# Side-chain changes in a minibinder against YukD

The target is bacterial YukD: MEDSEKVIVNFVNENNGKRHELEIPLNITAKALVTALNKAYNLQIDEANENECYMACEQPIAFLKGNRVLEDFGVRNGSTIIFGRK

The starting binder is a 64-residue minibinder: NPPAIFRDGEPEQLPSGLAIYTFIAVKPDNYGRGRLLLERIIAKSEAEADRLIKERIKRVIENQ

All structures and outcomes are computed rather than measured, with each effect drawn from a comparison of predicted interfaces.

Round 1. The binder is modified through R33A, and its predicted affinity falls. On binder strand 4, R33 lies against target I8, E21, L22 and E23 and forms a salt bridge with E21, whereas alanine reaches only E21. These losses, with no contact gained in return, may account for the drop. The starting design remains the template, the best design so far.

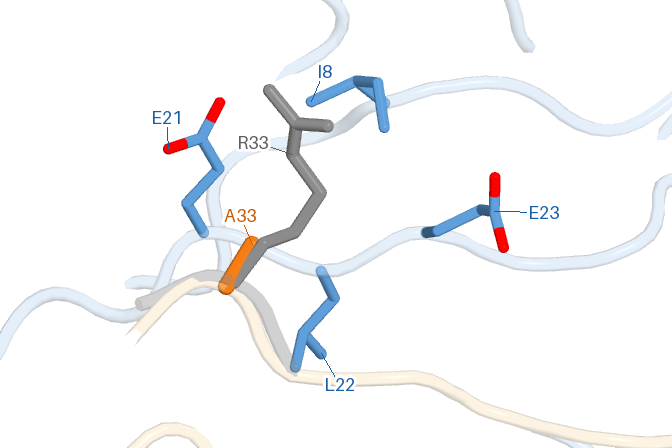
R33A beside target I8, E21, L22 and E23, with the old side chain gray, the new one orange and target residues blue. Dashes in these pictures mark polar contacts in a single prediction; the discussion ignores those that don't recur across predictions.

Round 2. The L36I variant, set against the template, is a stronger predicted binder and replaces it. This strand 4 position keeps its backbone hydrogen bond to target E23 and its packing against I24 and P25, but loses I28 and A36. The contacts do not explain the gain, although β-branched isoleucine may suit the strand better.

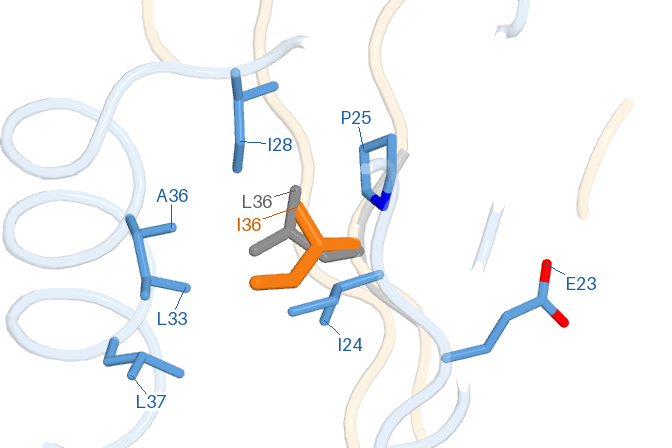
L36I beside target E23, I24, P25, I28, L33, A36 and L37.

Round 3. The R35L variant shows essentially unchanged binding in the prediction. Leucine removes a positive charge near target K6 and rests against target E23, but cannot pair with that acidic side chain. Lost repulsion and lost attraction may cancel, and R35 stays.

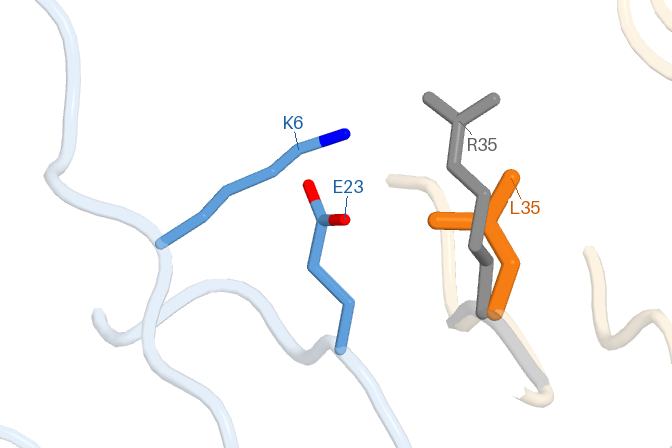
R35L beside target K6 and E23.

Round 4. The G34F variant is predicted to bind far worse and is dropped. Phenylalanine keeps glycine's backbone hydrogen bonds to target E21 and E23 and reaches target Y41, while binder I36 meets target A36. However, binder D29 loses its hydrogen bond and packing with target H20, and binder R33 leaves target L22. The ring appears to disturb its neighbors along the paired strands.

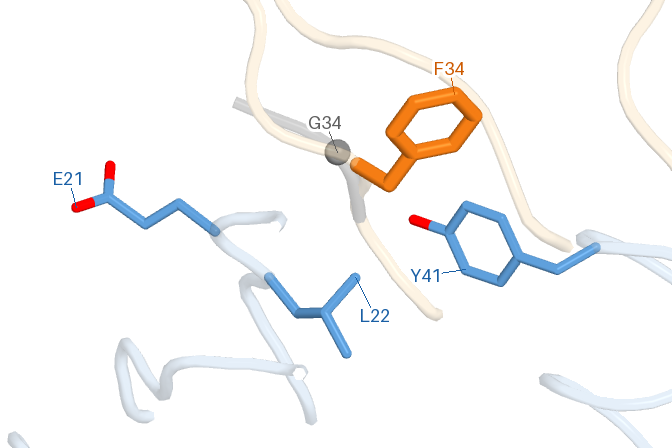
G34F beside target E21, L22 and Y41.

Round 5. With D8N, the modelled complex seems just as tightly bound. Either side chain in this binder loop only grazes target A32, so the charge probably matters little. The template is unchanged.

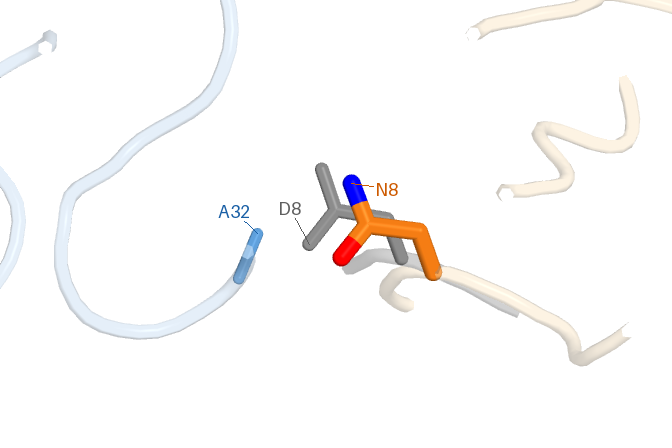
D8N beside target A32.

Round 6. The K27I change raises predicted affinity and is carried forward. Neither residue at this strand 3 position makes lasting contact with the target, and binder D29 stops packing against target H20. Isoleucine may stabilize the strand, but the contacts supply no explanation.

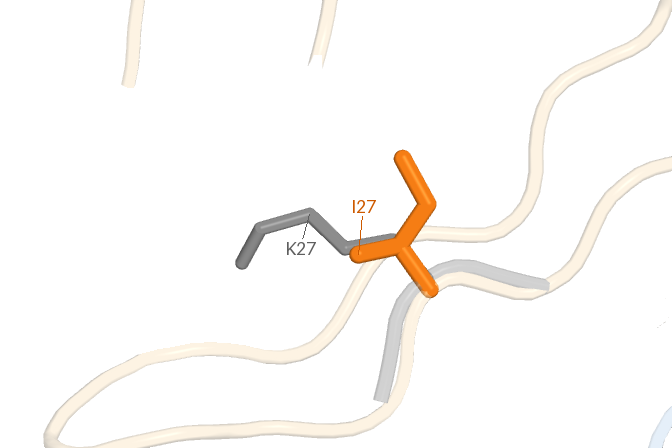
K27I, with no target residue near enough to draw.

Round 7. Compared with the template, G34N is a weaker predicted binder, and glycine stays. Asparagine hydrogen-bonds to target Y41, and binder R35 and I36 gain packing against target E23 and A36, respectively. The backbone bond to target E21 is lost, however, suggesting that the side chain fits at the expense of strand pairing.

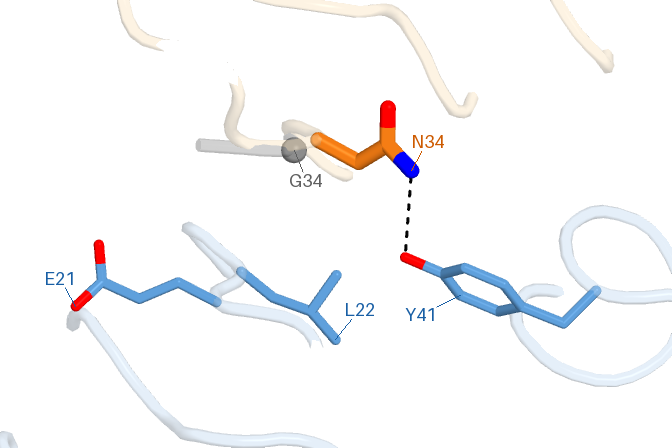
G34N beside target E21, L22 and Y41.

Round 8. The P28R variant shows improved computed binding and becomes the template. Proline on binder strand 3 scarcely reaches Y41 of the target helix, whereas arginine lies against it. A long, positively charged side chain suits an aromatic ring, and removing proline may also relax the strand.

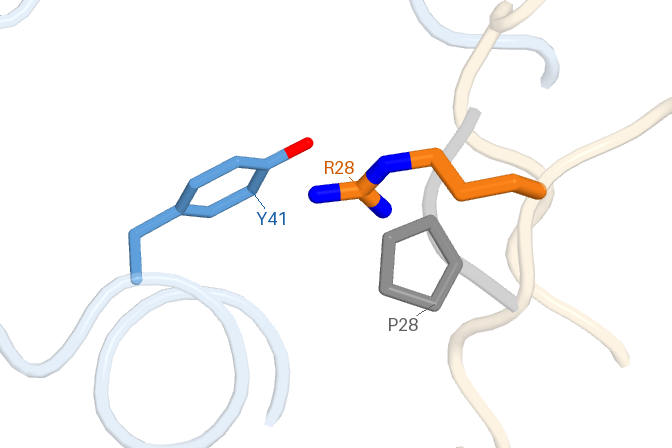
P28R beside target Y41, with the old binder laid onto the new pose.

Round 9. The I36R variant is expected to bind far worse and is discarded. Isoleucine sits against target I24 and P25 and bonds through its backbone to E23. The variant cannot be placed reliably on the target, so its contacts are unknown, but a long, charged side chain is probably a poor match for this nonpolar patch.

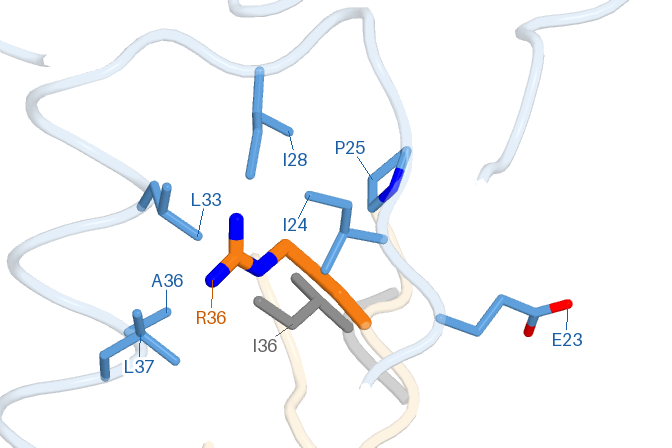
I36R laid onto the earlier design's pose, beside target E23, I24, P25, I28, L33, A36 and L37.

Round 10. With L38Y, the modelled complex seems more loosely bound, so leucine is retained. Leucine on binder strand 4 contacts I28 in a target loop, and tyrosine adds the adjacent N27. The extra contact does not explain the decline, though the larger ring may fit awkwardly.

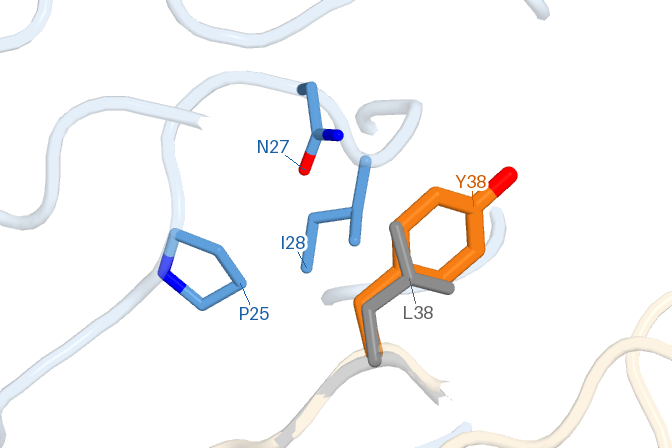
L38Y beside target P25, N27 and I28.

Round 11. The binder is modified through R33S, and its predicted affinity holds steady. Serine gives up the salt bridge to target E21 and the packing against I8, E21 and L22, merely brushing E21. Binder G32 gains a backbone hydrogen bond to target H20, perhaps compensation that R33A lacked on the starting template. R33 stays, although it appears replaceable.

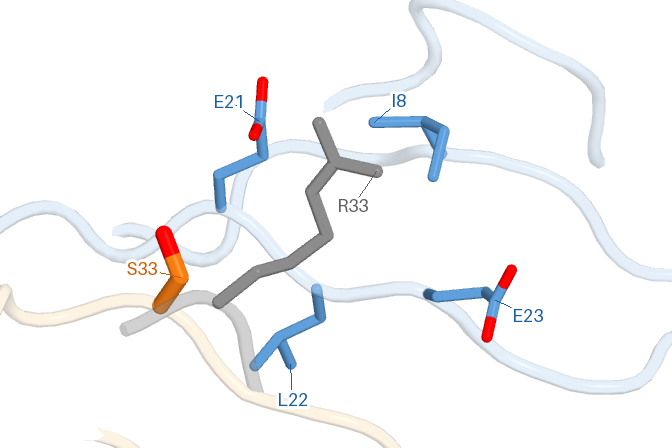
R33S beside target I8, E21, L22 and E23.

Round 12. The G34A variant, set against the template, is a weaker predicted binder and is not kept. Both backbone bonds to target E21 and E23 persist, binder R28 gains a hydrogen bond to target Y41, and binder R35 settles against target E23. No lost contact explains the result, but space may be tight even for a methyl group in this template.

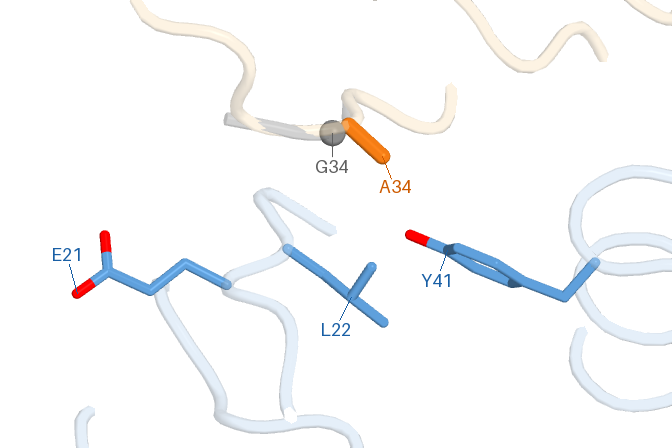
G34A beside target E21, L22 and Y41.

Round 13. The G34Y variant shows reduced binding in the prediction and is set aside. Tyrosine rests against target Y41, but binder R28 loses that contact, and the backbone bond to target E21 disappears. New packing of binder R35 and I36 against target E23 and A36 apparently cannot offset the crowding.

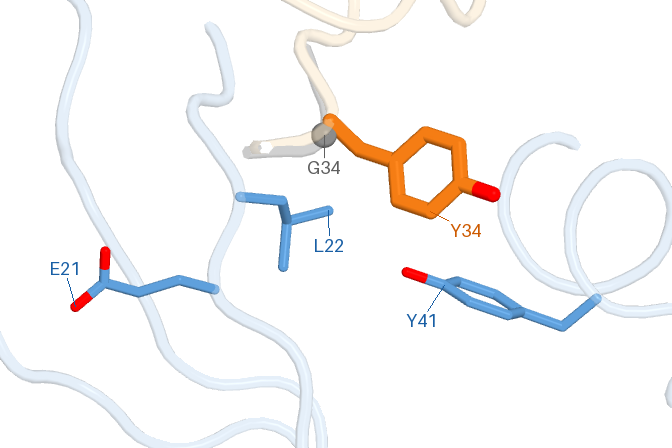
G34Y beside target E21, L22 and Y41.

Round 14. The A4V variant is predicted to bind better and becomes the template. On binder strand 1, both residues contact K39 and A40 of the target helix, but valine probably fills the space more fully and favors the strand. Binder R28 gains contact with target A40, and binder G32 forms a backbone hydrogen bond with target E21, while binder R33 loses its packing there.

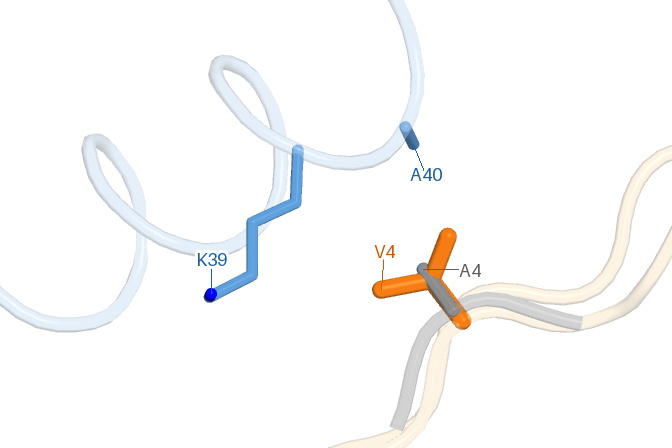
A4V beside target K39 and A40.

Round 15. With L38S, the modelled complex seems about as tightly bound, and L38 stays. Leucine now lies against target N27 and I28, whereas serine only skims these and P25. Binder I24 also loses contact with target A32. Together with L38Y, this suggests that the position tolerates a smaller side chain more readily than a larger one.

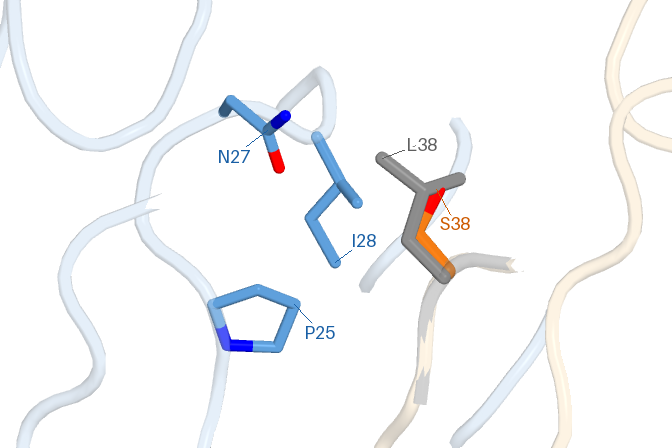
L38S beside target P25, N27 and I28.

Round 16. The V4I change leaves predicted affinity about level. Isoleucine covers the same target residues, K39 and A40, and binder G32 adds a backbone hydrogen bond to target H20. Valine seems to supply enough bulk already and is retained.

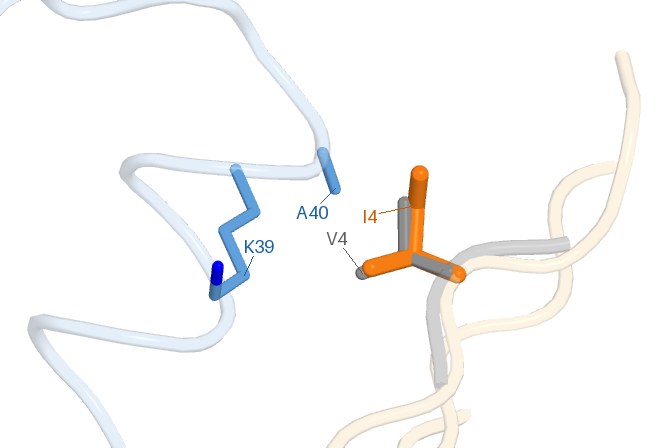
V4I beside target K39 and A40.

Round 17. Compared with the template, R35T is an equivalent predicted binder and is not adopted. Threonine trades the salt bridge with target E23 for packing against it and removes the like charge near target K6, which gains a hydrogen bond to the backbone of binder I36. As with leucine, gains and losses may balance.

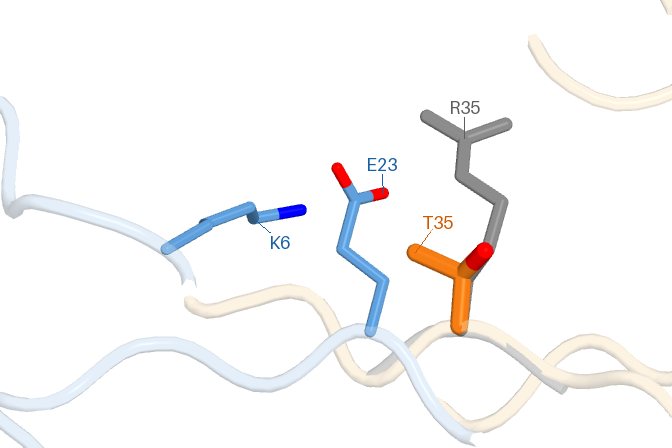
R35T beside target K6 and E23.

Round 18. The G34A variant, now made on the template containing V4, shows essentially unchanged computed binding. The backbone bonds to target E21 and E23 hold, and binder R35 gains packing against E23. The contrast with round 12 suggests that the cost of a methyl group depends on the surrounding design. Glycine stays.

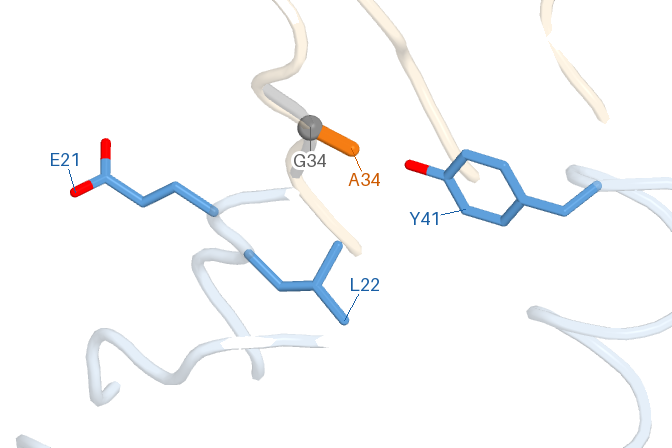
G34A beside target E21, L22 and Y41.

The best design overall is the template from round 14, which carries A4V, K27I, P28R and L36I. It is predicted to bind far better than the start, and its interface is modelled with confidence.

Its sequence is: NPPVIFRDGEPEQLPSGLAIYTFIAVIRDNYGRGRILLERIIAKSEAEADRLIKERIKRVIENQ

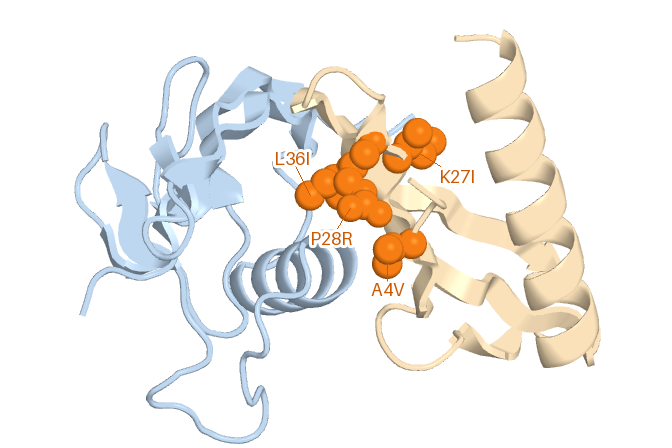
The final complex, with the target pale blue, the binder pale orange and side chains that differ from the start as orange spheres.

The predictions favor a binder that pairs a strand with target E21 and E23 through the backbone of binder positions 32, 34 and 36. Glycine is the safest residue at 34, where alanine is at best neutral and asparagine, tyrosine and especially phenylalanine are unfavorable. Position 36, against target I24 and P25, favors nonpolar, β-branched isoleucine over leucine and strongly disfavors arginine.

Against the target helix, the predictions favor valine or isoleucine at binder position 4, facing target K39 and A40, and arginine over proline at 28, where it lies against target A40 and Y41 and hydrogen-bonds to the A40 backbone. Binder F6, I24 and V26 complete this nonpolar face but are untested. Isoleucine is preferred to lysine at binder position 27 despite making no steady contact. Binder positions 8 and 35 tolerate the changes tried, and 33 accepts serine on a later template although alanine is unfavorable on the first. Position 38 accepts leucine or serine, while the bulkier tyrosine is best avoided.